The target is a DUF6894 family protein from Hyphomicrobiales, possibly a single domain of it: MPHYFFDIQDDHHCAYDDIGFDCDDVEAVRCHALAALPTLARDAGPDGDRQVISVLVRDAEGGRILKASLTLTVEWDETAGSPPDDPSS

The starting binder is a nanobody: QVQLVESGGGSVQAGGSLRLSCAASGKTLSDYNLGWFRQAPGKEREGVAALRTAFGMAYYADSVKGRFTVSLDNAKNTVYLQMNSLKPEDTALYYCAAVERRFIFKLDESDFDYWGQGTQVTVSA

Predicted starting complex, target first:
Amino acid sequence: MPHYFFDIQDDHHCAYDDIGFDCDDVEAVRCHALAALPTLARDAGPDGDRQVISVLVRDAEGGRILKASLTLTVEWDETAGSPPDDPSS
Amino acid sequence: QVQLVESGGGSVQAGGSLRLSCAASGKTLSDYNLGWFRQAPGKEREGVAALRTAFGMAYYADSVKGRFTVSLDNAKNTVYLQMNSLKPEDTALYYCAAVERRFIFKLDESDFDYWGQGTQVTVSA
């Protein structure tokens, strides 16, 4: 079974996978990476008005296979007045 | 707070097998990253295996790859360490560990917050 490494990146940190995981093929790799993203976002919690969480997958030779990302954004209407965490202050 | 209790330790001859169990109370283990560590007499505690539950992925120290398997039983809220082809060098006090699921994870005890009391494994030549 092929062996892949699943690194995690956010705006503040990069966590390297030193051991890796056996997957049947690249489609399984893609599925594992995508399935983990909502859980990783929930664990990270809110982090400002823009947050990007990524899984970077490498093969056993160090070759990049894919990068899967989840982006959370909050957009404030200029005319809505100050939100609770007003960024202008 | 999660509370962890290990069991399944004992004595076995080299080449034998043991399965360690770590039962949790208070919290659901699938919400945590999980690890197994060991400490041999006179040595520092070292990581043996870890499970990244968000991915369902297992990590192993080089010294145990292909011999040990970590798994989680959600229904029993118990994490296992299956140890096969045991060697005298595997003799140690084995600890179950957990930490709230985070982005960054290594097989390093400094990344774990909750620990069991340990269970002794002794492998005779």
């Amino acid at each position: 079974m092929p062996h892949y490494f699943f690194d995690i990146q956010d705006d503040h940190h990069c966590a390297y996978d030193d051991i890796g995981f056996d997957c049947d093929d690249v489609e399984a790799v893609r599925c594992h990476a995508l399935a983990a993203l909502p859980t990783l976002a929930r664990d990270a919690g809110p982090d400002g008005d823009r947050q990007v969480i990524s899984v970077l997958v490498r093969d056993a030779e160090g070759g990049r296979i894919l990068k899967a990302s989840l982006t959370l954004t909050v957009e404030w209407d200029e005319t809505a007045g100050s939100p609770p965490d007003d960024p202008s202050s | 707070q999660v509370q962890l209790v290990e069991s399944g330790g004992g004595s076995v001859q080299a080449g034998g097998s043991l399965r360690l169990s770590c039962a949790a109370s208070g919290k659901t283990l699938s919400d945590y990253n999980l690890g197994w560590f060991r400490q041999a007499p006179g040595k520092e505690r070292e990581g043996v295996a870890a499970l990244r539950t968000a991915f369902g992925m297992a990590y192993y120290a080089d010294s145990v790859k292909g011999r040990f398997t970590v798994s989680l039983d959600n229904a029993k809220n118990t994490v296992y360490l299956q140890m096969n082809s045991l060697k005298p060098e595997d003799t140690a006090l084995y600890y179950c560990a957990a930490v709230e699921r985070r982005f960054i994870f290594k097989l390093d005890e400094s990344d774990f917050d909750y620990w069991g009391q340990g269970t002794q494994v002794t492998v005779s030549a």

Residues are numbered sequentially along each chain, not by an antibody scheme. Every structure and outcome here is computed; no binding has been measured.

The nanobody engages mainly through CDR2 and CDR3. In CDR2, Phe55 lies among the target's strand residues Phe6, Ile8 and Val55 and its helical Ala36. Arg52 hydrogen-bonds to the backbone of target Phe6 and forms a salt bridge with target Asp17. Tyr59 of CDR2 and Leu107 of CDR3 both rest on target Ile19, in a loop. Each round makes swaps in the template, the best binder so far, and is compared with it.

Round 1: what does Ala54Gly/Gly56Asn/Lys106Thr do? In CDR2, Ala54 touches target Leu40 and Gly56 has no steady partner; Lys106 in CDR3 grazes target Asp18.

Result: Predicted binding is reduced, and the binder cannot be placed reliably. Losing the alanine methyl or the glycine's flexibility could unsettle CDR2, but the swaps are not separated.

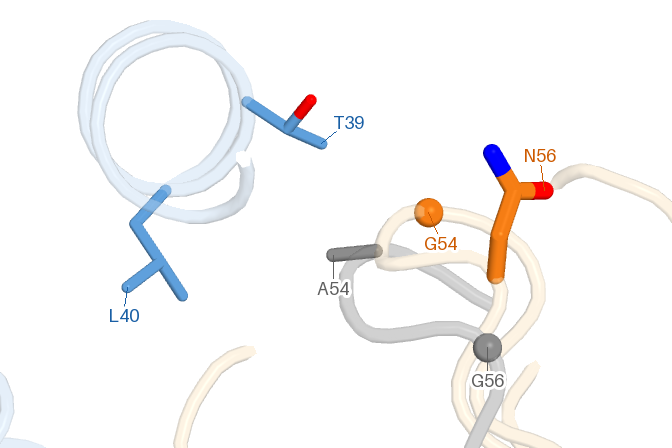
Ala54Gly and Gly56Asn near target Thr39 and Leu40, with old side chains gray, new ones orange and target residues blue. These views use one predicted model apiece and draw its polar contacts as dashes; the text goes by what most predictions agree on, which may be fewer bonds.

Round 2: how does Arg52Met/Met57Lys/Phe103Arg fare? Arg52 holds target Phe6 and Asp17, Met57 in CDR2 lies against target Phe6 and Phe21, and Phe103 in CDR3 meets target Ile8 and Asp10.

Result: The calculation disfavors it and finds no dependable pose. Methionine cannot form a salt bridge, and the other swaps bring charge to largely nonpolar contacts; any of these may matter.

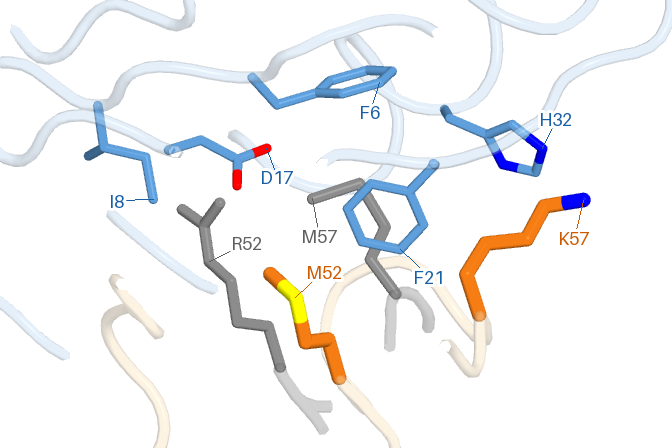
Met57Lys and Arg52Met with target Phe6, Asp17 and Phe21.

Round 3: what about Phe55Tyr/Ile104Val? Phe55 fills the hydrophobic patch around target Ile8, while Ile104 in CDR3 brushes target Ala15.

Result: The modelled interaction gets weaker, with the binder's placement uncertain. The added hydroxyl may be hard to accommodate among nonpolar groups, though the shorter residue at 104 could contribute.

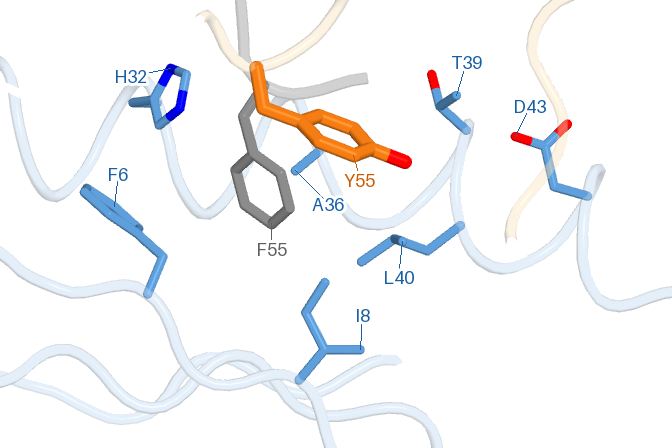
Phe55Tyr with target Phe6, Ile8, Ala36 and Leu40.

Round 4: what follows from Phe55Ile/Gly56Asn/Leu107Ile? Phe55 occupies that same patch, Gly56 is free of steady contacts, and Leu107 leans on target Ile19.

Result: Predicted affinity is lower, and no trustworthy pose emerges. Both isoleucines keep the hydrophobic character, so shape may matter as well as greasiness.

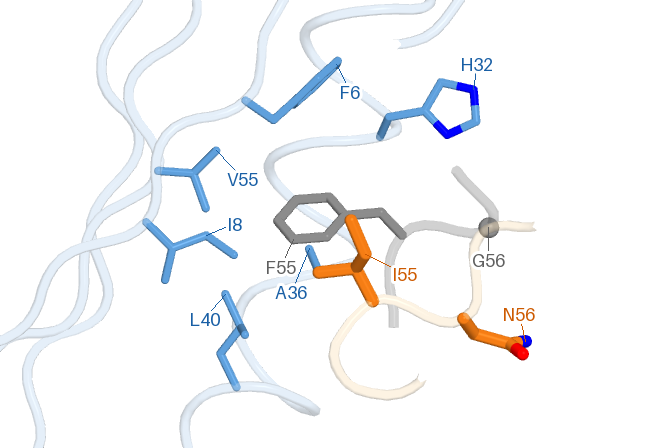
Phe55Ile and Gly56Asn with target Phe6, Ile8, Ala36 and Val55.

Round 5: what does Tyr32Phe do alone? This CDR1 tyrosine makes no lasting contact with the target.

Result: The swap is predicted to be damaging here, leaving the pose unresolved. Only a hydroxyl is removed, and the contacts do not explain the effect.

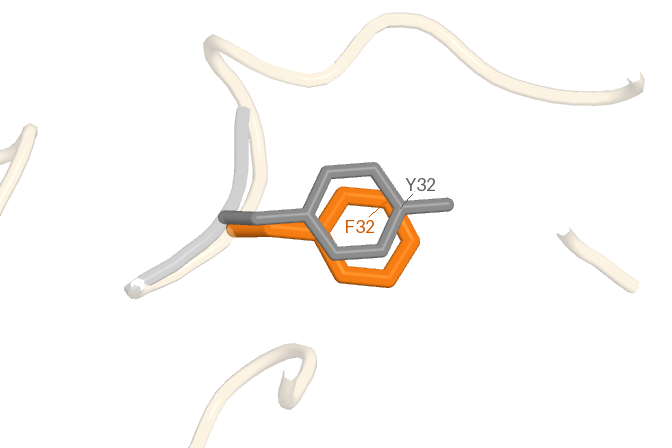
Tyr32Phe, with no target residue close enough to draw.

Round 6: how does Arg52Tyr/Phe55Val/Phe103Trp compare? Arg52 pairs with target Asp17, Phe55 covers the hydrophobic patch, and Phe103 touches target Ile8 and Asp10.

Result: Predicted binding drops, and the docking is unreliable. Tyrosine lacks arginine's charge and valine covers less surface than phenylalanine, so CDR2 may lose both polar and nonpolar grip.

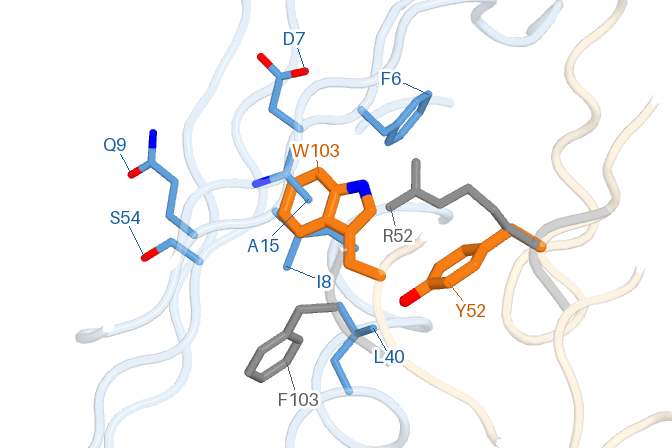
Phe103Trp and Arg52Tyr, laid onto the earlier design's pose, near target Phe6, Ile8 and Ala15.

Round 7: what happens with Ala58Ile/Lys106Tyr? Ala58 in CDR2 only skims target Phe21, as Lys106 does target Asp18.

Result: The pair is disfavored by the calculation, which settles on no clear pose. Extra bulk at 58 or lost charge near the target's aspartate could be responsible, but such light contacts offer little evidence.

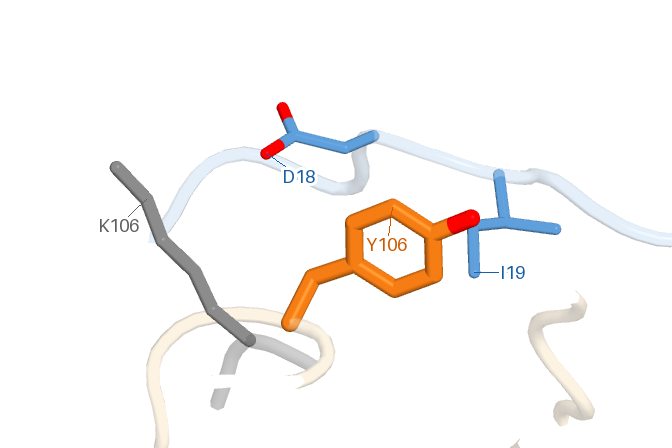
Lys106Tyr, laid onto the earlier design's pose, beside target Asp18 and Ile19.

Round 8: what is the effect of Phe55Leu/Tyr59Val? These CDR2 aromatics contact the hydrophobic patch and target Ile19, respectively.

Result: Predicted affinity falls, and the arrangement of the complex is in doubt. Smaller aliphatic side chains may fill these sites less well. Every replacement of Phe55 has come with other swaps, so its own share is unknown.

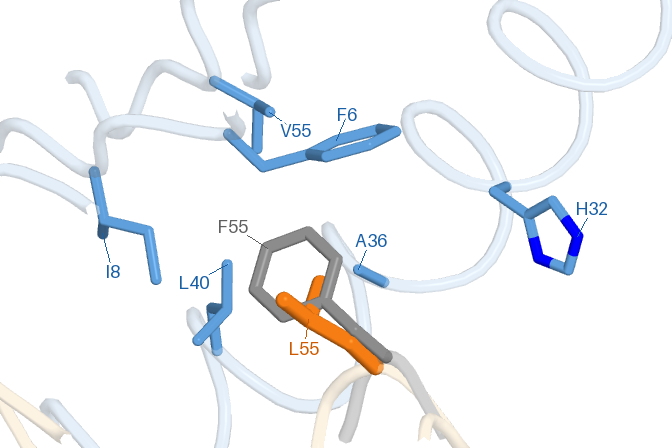
Phe55Leu with target Phe6, Ile8, Ala36 and Val55.

Round 9: what about Ala58Leu by itself? The alanine makes only glancing contact with target Phe21.

Result: The modelled interaction weakens, without a credible pose. Together with round 7, this suggests that position 58 has little room for a larger side chain, perhaps because of how CDR2 folds.

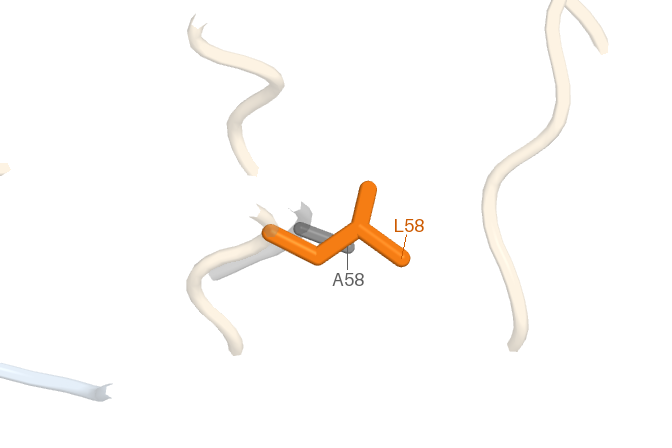
Ala58Leu, laid onto the earlier design's pose, with no target residue near enough to draw.

Round 10: how does Asp31Val/Arg52Val fare? Asp31 in CDR1 is just within reach of target Arg42, and Arg52 bonds to target Phe6 and Asp17.

Result: Predicted binding is reduced, and no placement is convincing. Each valine removes a charge that complements the target, with Arg52 plausibly the greater loss.

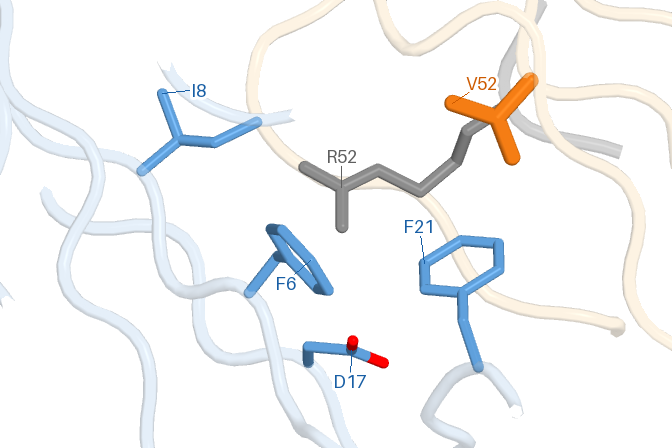
Arg52Val with target Phe6, Ile8, Asp17 and Phe21.

Round 11: what does Phe103Glu do? The CDR3 ring lies against target Ile8 and Asp10, both strand residues.

Result: The swap is predicted to be advantageous and enters the template. Glu103 gives up those contacts and only brushes target Ala15, which does not explain the gain. Removing the ring may let CDR3 settle differently along the target.

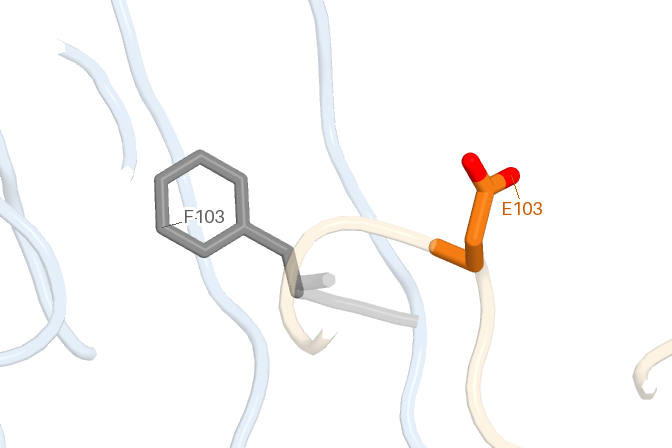
Phe103Glu, with the old binder laid onto the variant's pose and no target residue close enough to draw.

Round 12: what happens with Arg52Tyr alone? The arginine supplies the hydrogen bond to the backbone of target Phe6 and the salt bridge to target Asp17.

Result: Predicted affinity is far lower, and the binder has no reliable position. This isolates position 52: a neutral ring apparently cannot replace a long, positive hydrogen-bond donor, consistent with rounds 2, 6 and 10.

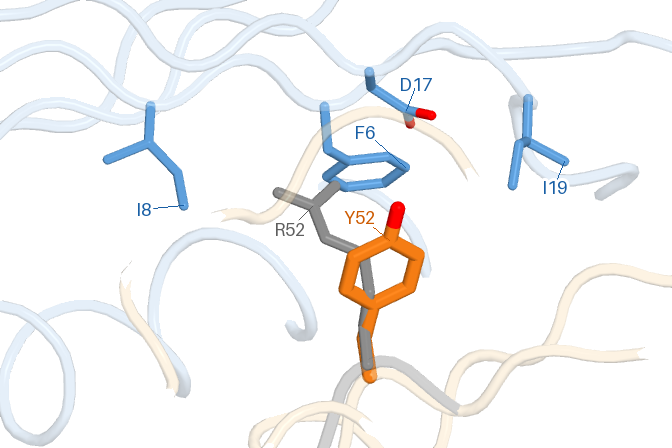
Arg52Tyr, laid onto the earlier design's pose, with target Phe6, Asp17 and Ile19.

Round 13: what comes of Arg52Trp/Arg101Tyr/Lys106Trp? Arg52 bridges to target Asp17. In CDR3, Arg101 pairs with target Asp43 but sits near the like-charged target Arg42, and Lys106 now rests against target Asp18.

Result: The calculation strongly disfavors the set and cannot fix a pose. Three positive residues beside target aspartates become aromatic, though round 12 suggests that losing Arg52 could suffice.

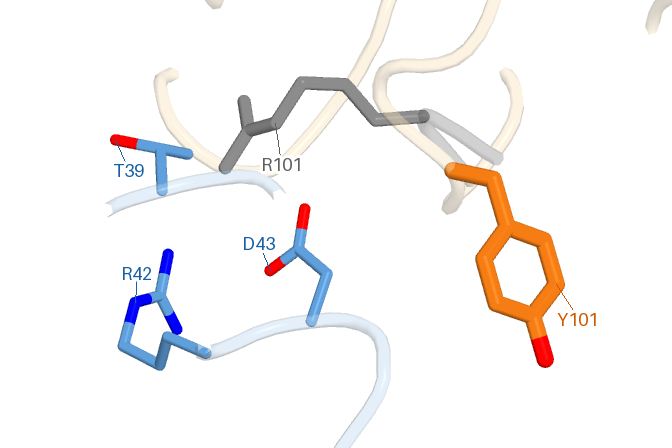
Arg101Tyr, laid onto the earlier design's pose, near target Thr39, Arg42 and Asp43.

Round 14: how does Arg102His/Phe105Trp compare? In CDR3, Arg102 forms a salt bridge with target Asp10 and touches target Ala44. Phe105 lies on target Ile19, its backbone hydrogen-bonding to those of target Tyr16 and Asp18.

Result: Predicted binding is improved, and both swaps are kept. His102 merely grazes target Ala15. Trp105 retains the old contacts, adds a backbone hydrogen bond to target Ile19 and reaches target Asp17. A closer fit along this loop may outweigh the lost salt bridge, although neither swap is tested alone.

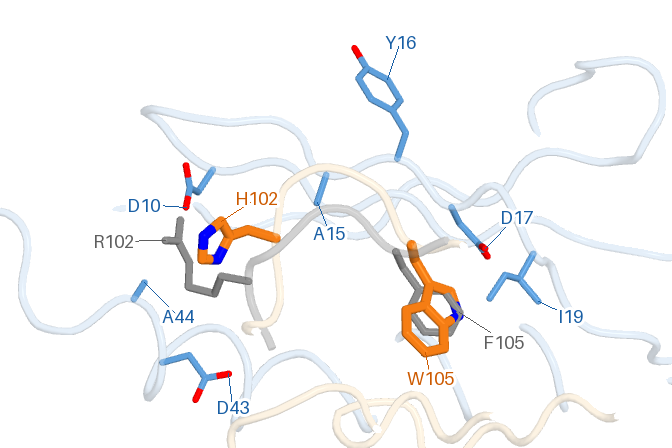
Phe105Trp and Arg102His with target Asp10, Ala15, Tyr16, Asp17 and Ile19.

Round 15: what about Tyr32Phe/Glu103Phe? Tyr32 has no steady partner, while Glu103 now makes a backbone-to-backbone hydrogen bond with target Tyr16.

Result: The modelled interaction gets much weaker. Phe32 stays out of contact, Phe103 returns to target Ile8 and Asp10, and Arg101 presses against target Asp43. However, positions 103 and 105 both lose their backbone bonds to target Tyr16, and Arg52 fits less closely against target Asp17. The ring may pull CDR3 out of alignment, echoing round 11, though Tyr32Phe could share the cost.

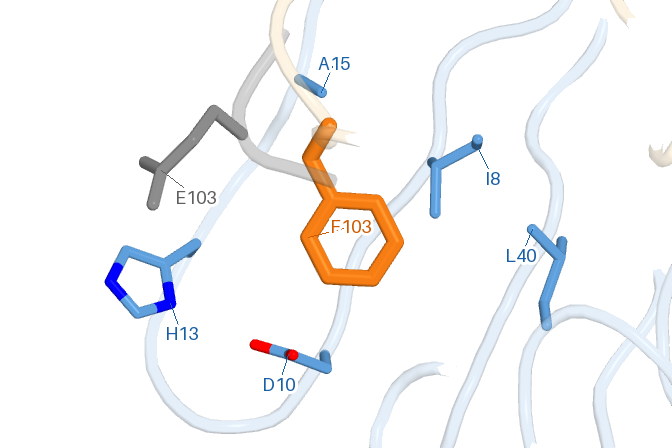
Glu103Phe, with the old binder laid onto the variant's pose, near target Ile8, Asp10 and Ala15.

Round 16: what does Asp31Asn/Arg52Ile/Ala54Ile do? Asp31 now forms a salt bridge with target Arg42, close to the like-charged target Asp43. Arg52 holds target Phe6 and Asp17, and Ala54 touches target Thr39.

Result: The combination is predicted to be severely damaging, and its pose is uncertain. Losing Arg52 is again a likely cause; neutralizing Asp31 and enlarging position 54 beside the target helix may add to it.

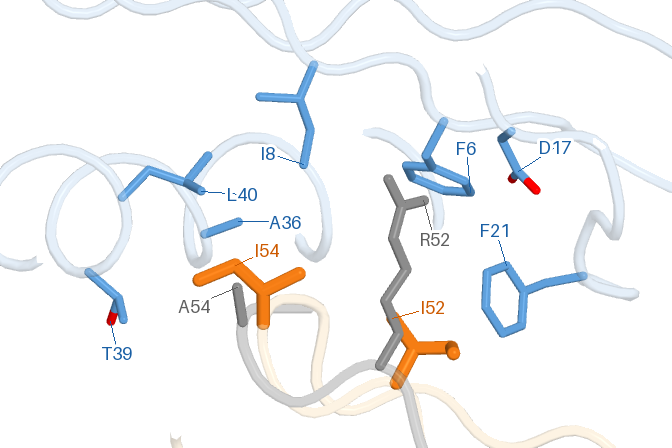
Ala54Ile and Arg52Ile with target Phe6, Asp17, Thr39 and Leu40.

Round 17: how does Tyr32Phe/Gly56Asn/Arg101Asn fare? Tyr32 makes no steady contact, Gly56 skims target His32, and Arg101 has a salt bridge with target Asp43.

Result: Predicted affinity is much higher, and all three swaps join the template. Phe32 and Asn101 have no steady target partner, and Asn56 still only skims target His32. Elsewhere, His102 gains a hydrogen bond to target Asp43, and Glu103 gains one to target His13 despite approaching target Asp10. Asp31 is no longer close to target Asp43, while Trp105 loses its backbone bond to target Tyr16 and Arg52 some packing against target Asp17.

Removing Arg101 may let CDR3 resettle, but no swap is isolated. Tyr32Phe and Gly56Asn both appeared in disfavored variants, so their effects may depend on context.

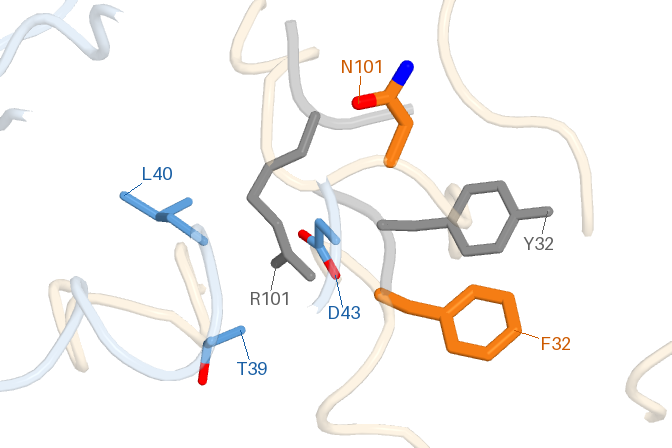
Arg101Asn and Tyr32Phe near target Thr39, Leu40 and Asp43.

The best design overall carries Tyr32Phe/Gly56Asn/Arg101Asn/Arg102His/Phe103Glu/Phe105Trp. Its interface is confidently modelled, and its predicted binding is far better than at the start: QVQLVESGGGSVQAGGSLRLSCAASGKTLSDFNLGWFRQAPGKEREGVAALRTAFNMAYYADSVKGRFTVSLDNAKNTVYLQMNSLKPEDTALYYCAAVENHEIWKLDESDFDYWGQGTQVTVSA

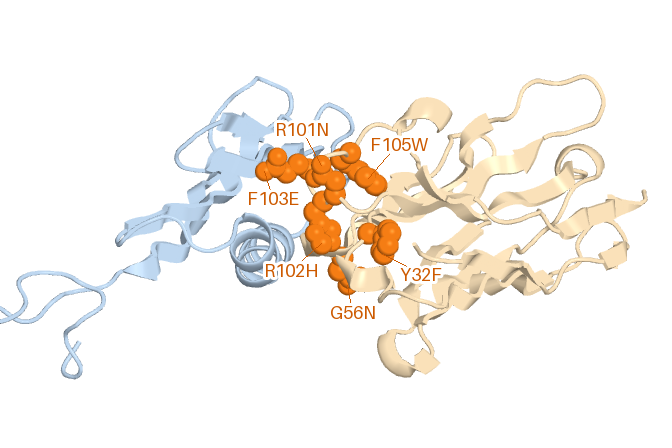
The whole final complex, target pale blue and binder pale orange, with side chains that differ from the start as orange spheres.

What does this target want from a binder? The predictions favor a CDR2 that keeps Arg52 for the target's Asp17 and Phe6 backbone, with Phe55 and Met57 covering the hydrophobic surface around target Phe6, Ile8, Phe21 and Ala36. They favor large hydrophobic side chains around target Ile19, supplied by Tyr59, Trp105 and Leu107. Polar partners complete the modelled interface: Asp31 for target Arg42, His102 for target Asp43 and Glu103 for target His13. Arginines at 101 and 102 appear dispensable despite their salt bridges.

The predictions argue against replacing Arg52, enlarging Ala58 or having phenylalanine in place of Glu103. Keeping Phe55 and a small residue at 54 also looks prudent, though that evidence comes only from combined swaps.